# Mutating an antibody Fv against the transcriptional regulator MraZ

The surface of MraZ covered by this antibody lay near the target's C-terminus. It comprised one face of a helix, the loop following it, and a small patch on the neighbouring strands.

Target sequence: MFIGEYQHSLDSKNRMIVPAKLREDLGEMFVITKGLDGCIYAYTINEWRILENKLKTLPLTNKDARAFVRFFFSGACIVDLDKQGRGLIPQNLKEYAGIEKDIVSIGVLSRVEIWSREKWINYNESDIDYDLIAEKMNDLGI

Starting antibody: VH: QITLKESGPTLVKPTQTLTLTCTVSGFSLTSFAVHWIRQPPGKALEWLGVISKSGLTYYNAAFMSRLTITKDNSKNQVVLTMNNMDPVDTATYYCARRDGEIGSLAYWGQGTLVTVSS VL: DIQMTQSPSSLSASVGDRVTITCKASQDIGNKLAWYQQKPGKAPKLLIYDASKRQTGVPDRFSGSGYGTDFTFTISSLQPEDIATYFCQQHLRFPRTFGQGTKLEIK

Computed backbone of the complex, before any changes:
């Protein structure tokens, strides 16, 4: 289970040092992809397989299901940490999340979310319709 | 009752460092971010930066090379430090926070006028 | 940065008049706009948030409307205590940016 908020940064080669508390459960190899709200989701290999199995049950004839699967899996990649605990963030995910240098990682139960620092602070300083957010999450079966 | 109050020097010489303290009451700095805003006499408000409830900072790019915001949660204090002051930095400085779920700034300090001159 | 442009920069009106102030954002900000009142020597007071919602304790004569880039603030019947400078502020992105203000005077 992932919890907490951790500030860190990308280096000049778009690598981040994974915070030690998150790395304990995330491991040295994990999956990242596009997340909702313009962040990056990170999953353990095991959690990724669980999610993959759930998504395989979606009807291929459903247009929304196909669109979500394309969005979510086409951006996915495996991160393999180096000896210093650094993982490369691919340019397409960096651009999607609007990350230049400063990042915040948060633990959200079964996943880690990687945000630009500005987007994260702004998200928490904005009006948020929690009822609509809860409805959308329920509709996705997540 | 939620209050914010700015304190610090009212006169600073050019090139000196300004240090202002925002003392808060009626809420915890672990629950709300605090923003710094300034207003040069007769001019528009300028947003300087924010320190989040968890201590993350984000600064206006125009000031970020000389601006630092820190806090001490146990003292209920947020500190603005601005290096290399110039007469154009003469302004009233405010700290402020949002209201509950509203992203707009509802609670402001009274402000403190800082004059930068010889 | 999102630039906020207000008009007019000043205006003079009589008690009981309807007053309208406009604010234009340099890019689409949805409904993420606030209106503030500032009296001389005082901190700004939040009147309207999310373009059209009144803050608690704000009289009904104050209202706001708009979406995207064009916003309007209205005082339906001007009162003597409404002498102030009014400005808009976007809260979609950092840095938060403010309009230059509209100074309102009573004839």
């Amino acid at each position: 289970m992932f919890i907490g908020e951790y500030q860190h940064s990308l280096d000049s080669k778009n690598r981040m040092i994974v915070p030690a508390k998150l790395r304990e459960d995330l491991g040295e190899m994990f999956v990242i992809t596009k997340g909702l709200d313009g962040c990056i989701y990170a999953y353990t290999i095991n959690e990724w397989r669980i999610l993959e199995n759930k998504l395989k049950t979606l009807p291929l004839t459903n247009k929304d299901a196909r669109a979500f699967v394309r969005f979510f899996f086409s951006g996915a990649c495996i991160v393999d940490l180096d000896k210093q605990g650094r993982g490369l963030i691919p340019q397409n995910l960096k651009e999607y999340a609007g990350i230049e240098k400063d990042i915040v990682s948060i633990g959200v139960l079964s996943r880690v979310e990687i945000w630009s620092r500005e987007k994260w602070i702004n998200y928490n300083e904005s009006d948020i319709d929690y009822d609509l957010i809860a409805e959308k999450m329920n509709d996705l079966g997540i | 009752q939620i209050t914010l109050k700015e304190s610090g020097p009212t006169l600073v010489k050019p090139t000196q460092t300004l240090t202002l303290t925002c003392t808060v009451s009626g809420f915890s700095l672990t629950s709300f971010a605090v923003h710094w805003i300034r207003q040069p006499p007769g001019k528009a408000l300028e947003w300087l930066g924010v320190i989040s409830k968890s201590g993350l900072t984000y600064y206006n790019a125009a000031f970020m090379s000389r601006l630092t915001i820190t806090k001490d949660n146990s003292k209920n204090q947020v500190v603005l430090t601005m290096n290399n002051m110039d007469p154009v930095d003469t302004a009233t400085y405010y700290c402020a926070r949002r209201d509950g779920e509203i992203g707009s700034l509802a609670y402001w300090g009274q402000g403190t006028l800082v004059t930068v001159s010889s | 940065d999102i630039q906020m442009t207000q008009s007019p920069s000043s205006l003079s009106a009589s008690v009981g008049d309807r007053v309208t102030i406009t604010c234009k954002a340099s890019q689409d900000i949805g409904n993420k706009l606030a209106w503030y009142q500032q009296k001389p020597g005082k901190a700004p007071k939040l009147l309207i948030y999310d373009a059209s919602k009144r803050q608690t304790g704000v009289p009904d004569r104050f209202s706001g409307s708009g979406y995207g880039t064009d916003f309007t603030f209205t005082i339906s019947s001007l009162q003597p205590e409404d002498i102030a400078t009014y400005f808009c502020q976007q809260h979609l992105r950092f840095p938060r940016t403010f309009g230059q203000g509209t100074k309102l005077e009573i004839k």

Numbering runs sequentially along each chain and follows no antibody scheme. Antibody residues carry the prefix VH or VL, and residues without a prefix belong to MraZ. At the start, the antibody touched R117, E118, I121, N122 and E125 on the helix, D127 in the loop, and E5, Q7 and V104 on the strands.

All structures and binding effects here were computed and would need confirming by experiment. Each candidate was made from the running best and compared with it.

Candidate 1. VH A33T + VL F94R changed two residues facing the helix. VH A33, in CDR-H1, rested against E125, while VL F94, in CDR-L3, lay across E118, I121 and N122. The predicted effect was strongly negative, and the starting design was kept. No reliable binding arrangement emerged. Trading an aromatic ring for a flexible, charged side chain may have spoiled the packing on I121, but threonine could also have crowded E125, and the two effects could not be separated.

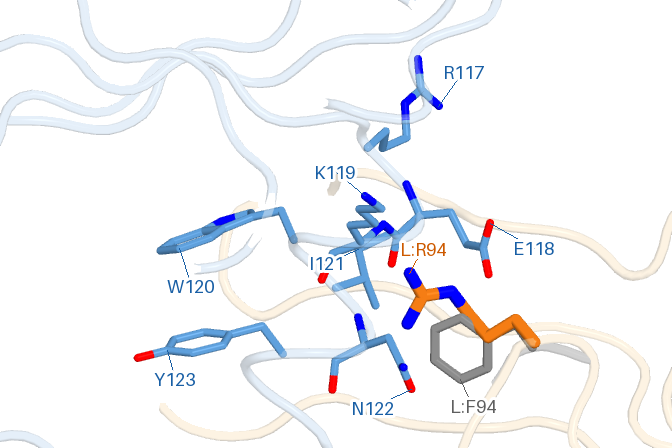
VL F94R near target E118, I121 and N122, with the old side chain in gray, the new one in orange and the target's residues in blue. Dashes in these pictures mark polar contacts in a single prediction; the text counts only contacts that most of the models share.

Candidate 2. VH G100R put a long, basic side chain at a CDR-H3 position where glycine had made no lasting contact with MraZ. Predicted binding was improved, and this candidate became the running best. The arginine formed salt bridges with D129 and D131. Hydrogen bonds also appeared from VH Y58 to E118 and from VH R98 to the backbone of I128. The gain probably came from extending the interface to two acidic residues that glycine had no means of reaching.

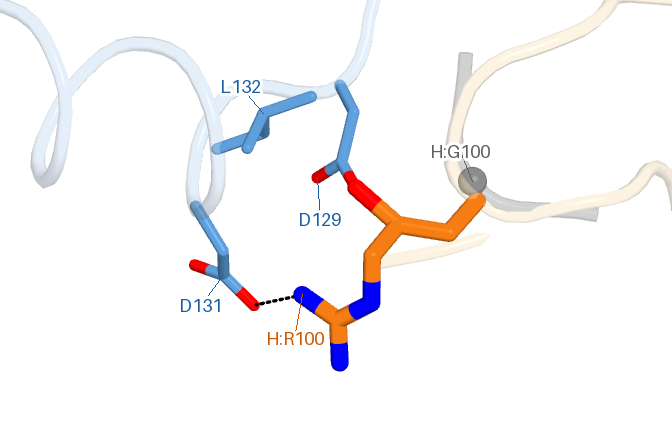
VH G100R with target D129, D131 and L132.

Candidate 3. VH L56V shortened a CDR-H2 leucine that sat against Q7, V104, R117 and I121, where the strands met the helix. The mutation was predicted to be highly damaging and was dropped. The antibody could not be placed on the target with confidence. Valine is also hydrophobic, but it branches closer to the backbone and may have lacked the reach to fill this junction.

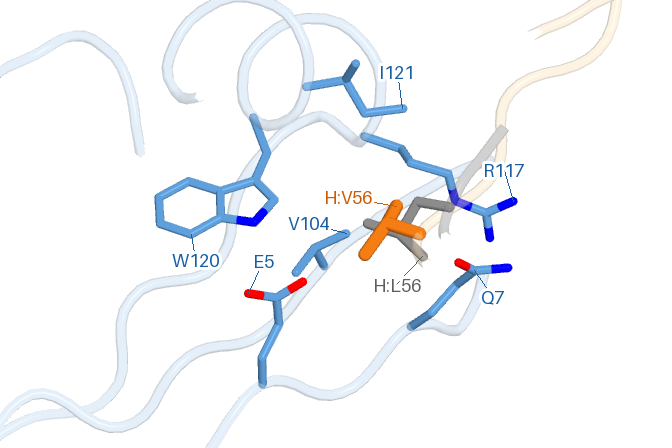
VH L56V with target Q7, V104, R117 and I121.

Candidate 4. VH L56N + VH R98H made that same leucine polar and replaced a CDR-H3 arginine, which lay along E125 and hydrogen-bonded to the backbone of N124 and I128. Predicted binding was greatly reduced, so neither mutation was kept. There was no dependable model of the new contacts. An amide would plausibly suit V104 and I121 poorly, and histidine is shorter than arginine and mostly uncharged, so either mutation could have been responsible.

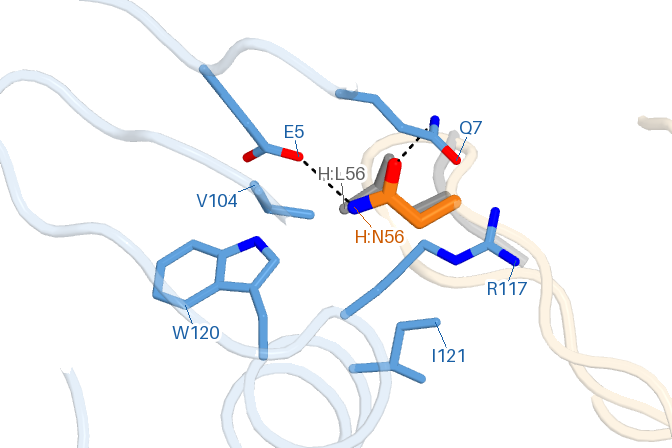
VH L56N with target Q7, V104, R117 and I121.

Candidate 5. VH R98K + VH E101V altered two CDR-H3 residues: the arginine contacting N124, E125 and I128, and a glutamate that only grazed D127, I128 and D129. The pair was predicted to be beneficial and joined VH G100R in the running best. Lysine still lay against E125, though without arginine's hydrogen bonds, and VH Y58 lost its bond to E118. VH V101 rested on D129 and made a backbone-to-backbone hydrogen bond with I128. Removing a negative charge may have let CDR-H3 settle against the acidic loop, although neither mutation was tested alone.

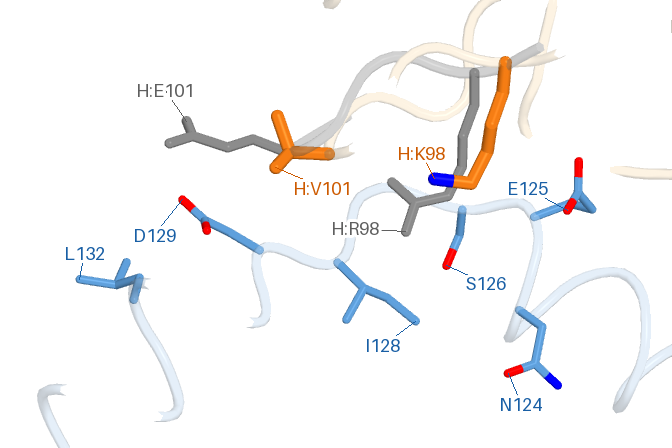
VH R98K + VH E101V with target N124, E125, I128 and D129.

Candidate 6. VH V101K replaced the newly introduced valine, which touched D129 and bonded through its backbone to I128. The predicted effect was positive, and the lysine was carried forward. It preserved both contacts and added a salt bridge to D131. Lysine probably suited this site because its hydrocarbon stem could lie along D129 while its charged tip reached the next aspartate.

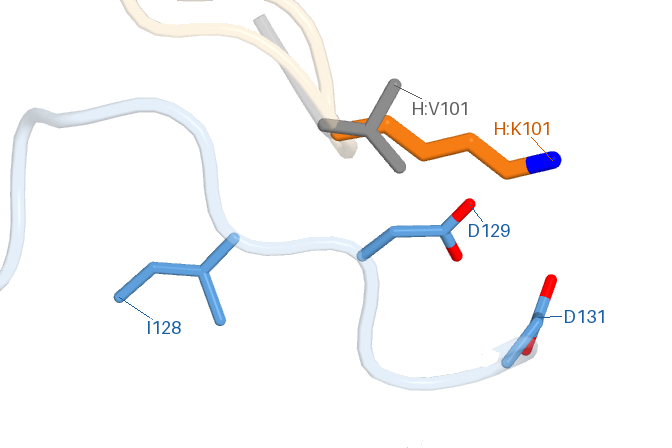
VH V101K with target I128, D129 and D131.

Candidate 7. VH G103L added a bulky side chain to a CDR-H3 glycine whose backbone hydrogen-bonded to D127. It was predicted to be strongly deleterious, and glycine stayed. The leucine leaned on E125, and the bond to D127 was gone. CDR-H2 picked up contacts with E5, I121 and N124, but VH K101 lost its hold on I128, D129 and D131. Glycine's small size or flexibility may have been necessary for CDR-H3 to lie close to the target loop.

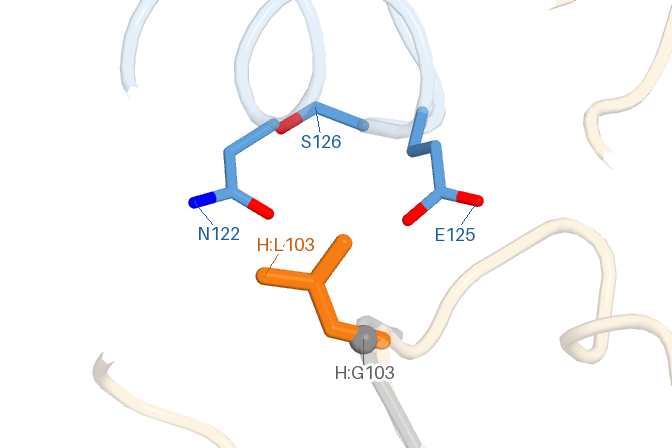
VH G103L with target N122, E125 and S126.

Candidate 8. VH L56V was tried again, now alongside the revised CDR-H3, in a design where the leucine touched Q7, V104 and I121. Predicted binding was sharply reduced, leaving the running best as it was. Valine contacted V104, R117 and I121 but missed Q7, and the antibody shifted. VH R100 lost its salt bridge to D131, and VH K101 lost its contacts with I128 and D129. This suggested that leucine's length helped to position the whole antibody.

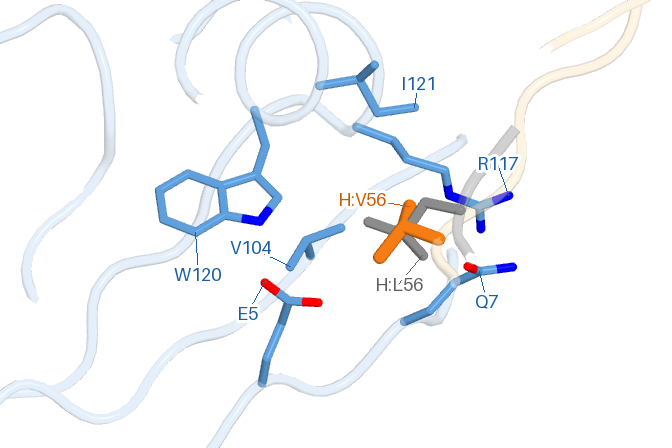
VH L56V among target E5, Q7, V104, R117, W120 and I121.

Candidate 9. VL R93K exchanged one basic residue for another in CDR-L3, where the arginine only brushed N122. The mutation was predicted to be neutral and was not adopted. Lysine made the same glancing contact. With the charge conserved and little interface involved, there was presumably little to gain or lose.

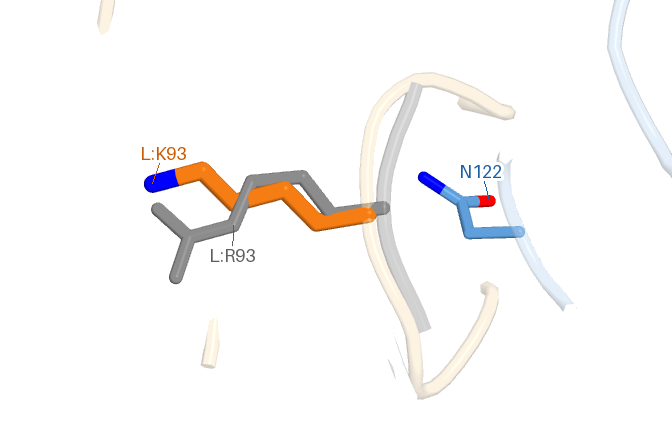
VL R93K beside target N122.

Candidate 10. VH K98L substituted a branched, uncharged side chain for the lysine lying against E125. Its predicted effect was negative, so lysine was retained. Leucine still touched E125, but the antibody moved. New contacts formed with E5, N124 and D127, while VH R100 parted from D131 and VH K101 from I128 and D129. Packing alone seemed insufficient here, and a flexible, positive side chain probably fitted the acidic surroundings better.

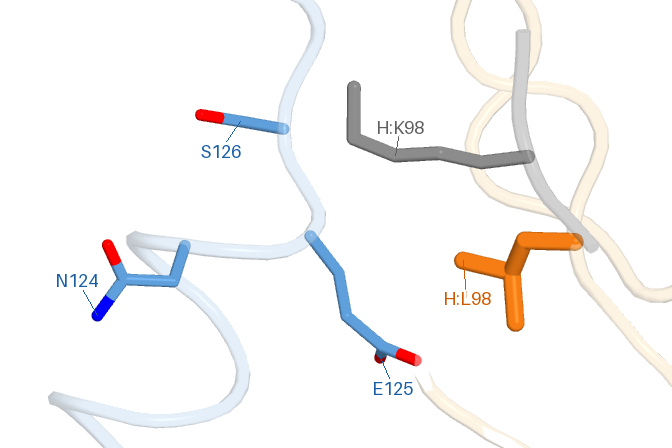
VH K98L with target N124, E125 and S126.

Candidate 11. VL R96Q changed a CDR-L3 arginine that hydrogen-bonded to N122 and to the backbone of E125. Predicted binding was reduced, and the candidate was set aside. Glutamine made no persistent contact. CDR-H2 gained contacts with I121 and N124, but CDR-H3 lost links to I128, D129 and D131. Glutamine can donate hydrogen bonds, yet it likely lacked the length and charge to hold the end of the helix.

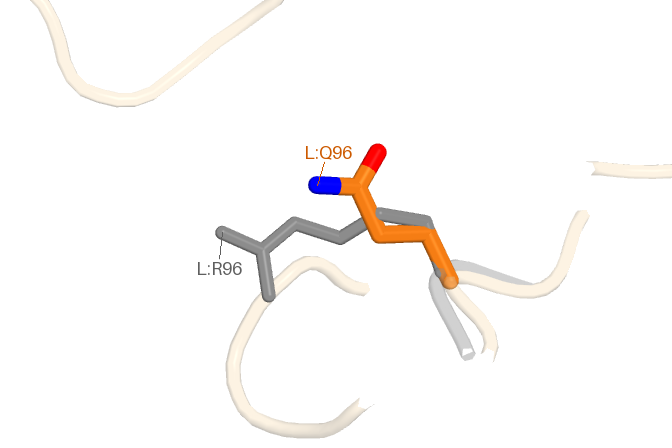
VL R96Q, with no target residue near enough to be drawn.

Candidate 12. VH K101R replaced the lysine that bonded to the I128 backbone, lay along D129 and paired with D131. This mutation was predicted to be damaging and was not kept. Arginine rested on D129 and formed its salt bridge there, giving up both D131 and the backbone bond. Positive charge alone was apparently not enough, perhaps because the broad guanidinium group favored a different geometry from lysine's compact tip.

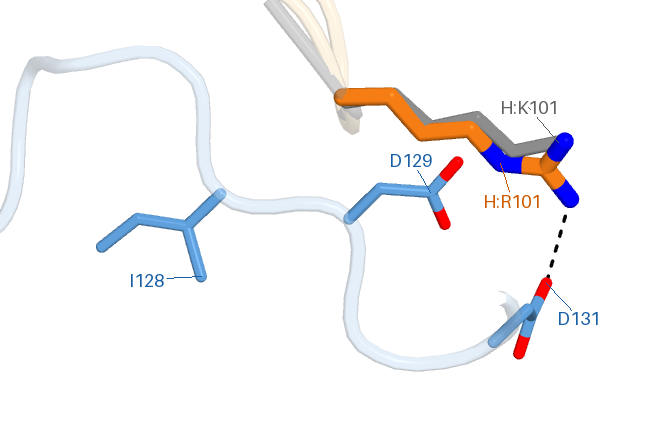
VH K101R with target I128, D129 and D131.

Candidate 13. VH K98H + VL F94S changed the lysine against E125 together with the phenylalanine that by now spanned E118, I121, N122 and E125. The predicted effect was severely negative, and both were discarded. No trustworthy complex was obtained. Serine would cover far less of the helix, and histidine would largely give up the positive charge, but the share of each in the loss remained unknown.

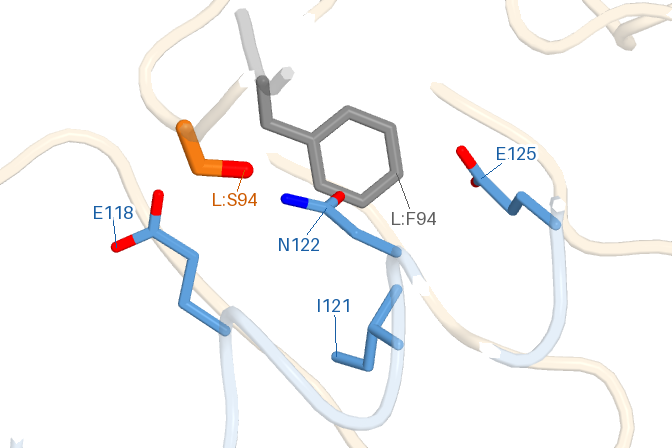
VL F94S with target E118, I121, N122 and E125.

Candidate 14. VL F94N changed only the phenylalanine covering those four helix residues. Predicted binding was greatly reduced, and the ring stayed. The antibody again found no well-defined placement. This single mutation showed that the position mattered in its own right in the models. A broad, nonpolar ring probably covered I121 and the stems of its neighbours in a way that a small amide could not, which also fitted the paired results with arginine and serine.

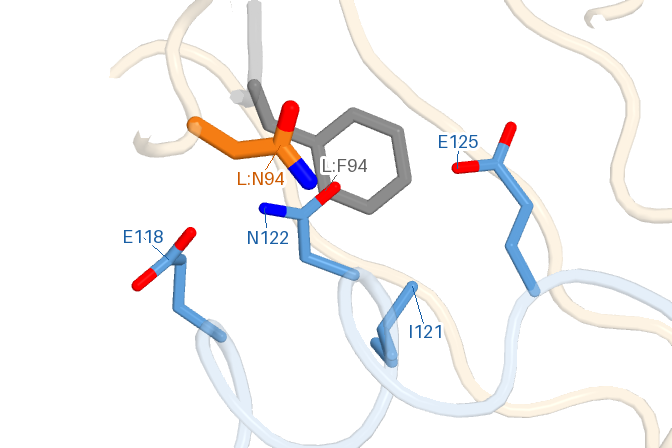
VL F94N with target E118, I121, N122 and E125.

Candidate 15. VH I102Y introduced an aromatic ring at a CDR-H3 position that only skimmed S126 and D127. It was predicted to be deleterious, and isoleucine was kept. Tyrosine found no stable partner. CDR-H1 gained contacts with E125, S126 and D127, whereas VH R100 lost D131 and VH K101 lost I128 and D129. Isoleucine's own slight contacts did not explain the result, though the larger ring may have reshaped CDR-H3.

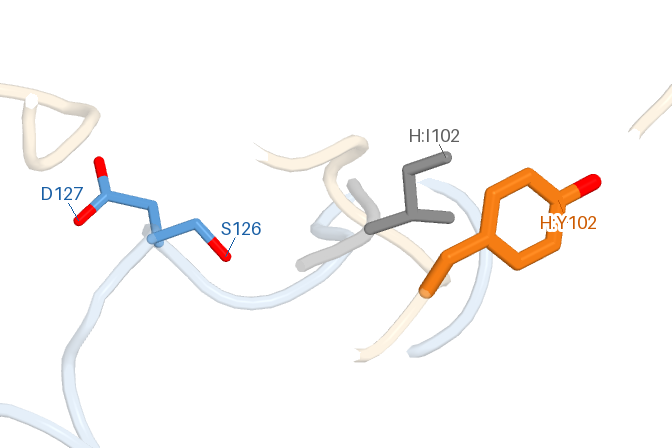
VH I102Y with target S126 and D127.

Candidate 16. VH K101L put a hydrophobic residue in place of the lysine engaging I128, D129 and D131. The change was predicted to be highly damaging and went no further. Only the contact with D129 survived. Leucine could not form the salt bridge, and it also lost the backbone bond that valine had supported, so both charge and side-chain shape probably contributed.

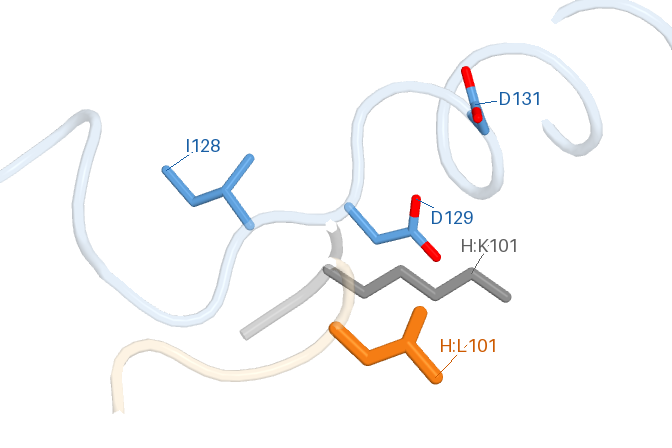
VH K101L with target I128, D129 and D131.

Candidate 17. VL K32E reversed the charge of a CDR-L1 lysine that formed a salt bridge with D127. The predicted effect was strongly negative, and the running best stood. Glutamate made no sustained contact, and the antibody shifted. VL R93 gained a salt bridge to E118, but CDR-H3 lost links to I128, D129 and D131. With VL D50 already close to D127, another carboxylate likely repelled the acidic loop.

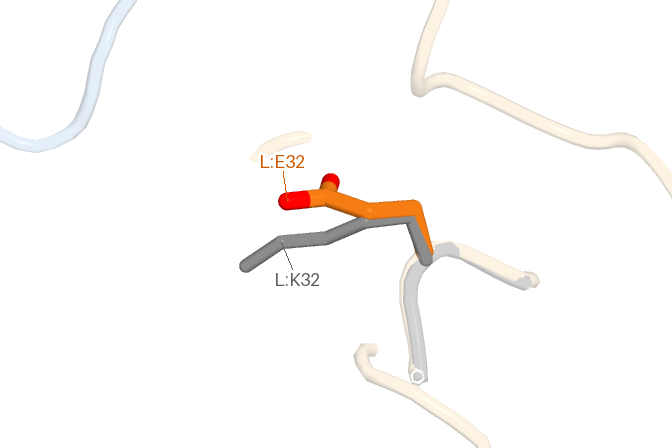
VL K32E, shown without target residues because none lay close enough.

The best design overall was candidate 6, carrying VH R98K + VH G100R + VH E101K relative to the start. Its predicted binding was greatly improved over the starting antibody, and its interface was modelled with moderate confidence.

Final antibody: VH: QITLKESGPTLVKPTQTLTLTCTVSGFSLTSFAVHWIRQPPGKALEWLGVISKSGLTYYNAAFMSRLTITKDNSKNQVVLTMNNMDPVDTATYYCARKDRKIGSLAYWGQGTLVTVSS VL: DIQMTQSPSSLSASVGDRVTITCKASQDIGNKLAWYQQKPGKAPKLLIYDASKRQTGVPDRFSGSGYGTDFTFTISSLQPEDIATYFCQQHLRFPRTFGQGTKLEIK

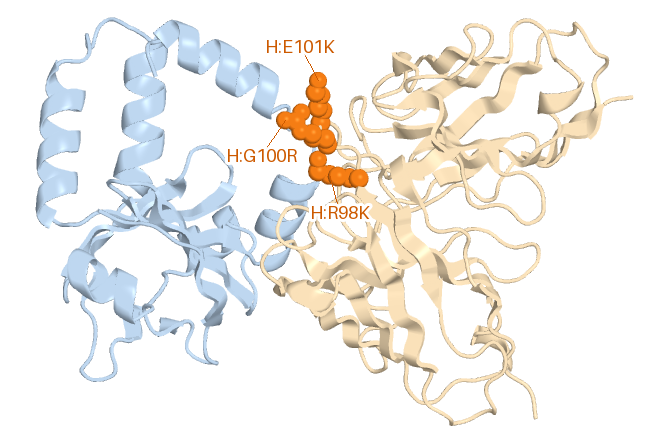
The whole final complex, with MraZ in pale blue, the antibody in pale orange and the side chains that differ from the start as orange spheres.

Taken together, the predictions favored a binder that met the acidic loop of MraZ with well-placed positive charge. VH R100 and VH K101 paired with D131, VL K32 paired with D127, and VH K98 lay against E125. At VH position 101, lysine was preferred to valine, leucine and even arginine, probably because it alone combined the D131 salt bridge with the backbone bond to I128. Keeping VH I102 and VH G103 appeared to preserve that arrangement.

On the helix and strands, the predictions favored the contacts already present: a full-length leucine at VH position 56 against V104 and I121, an aromatic ring at VL position 94 across the helix, and arginine at VL position 96 for hydrogen bonds to N122 and E125. The peripheral VL R93 tolerated lysine. The changes to avoid were shorter or polar residues at the two hydrophobic anchors, extra bulk at VH positions 102 and 103, and lost or reversed positive charge near the loop. Several candidates gained contacts elsewhere while loosening the grip of CDR-H3 on I128, D129 and D131, and predicted binding was reduced in every one.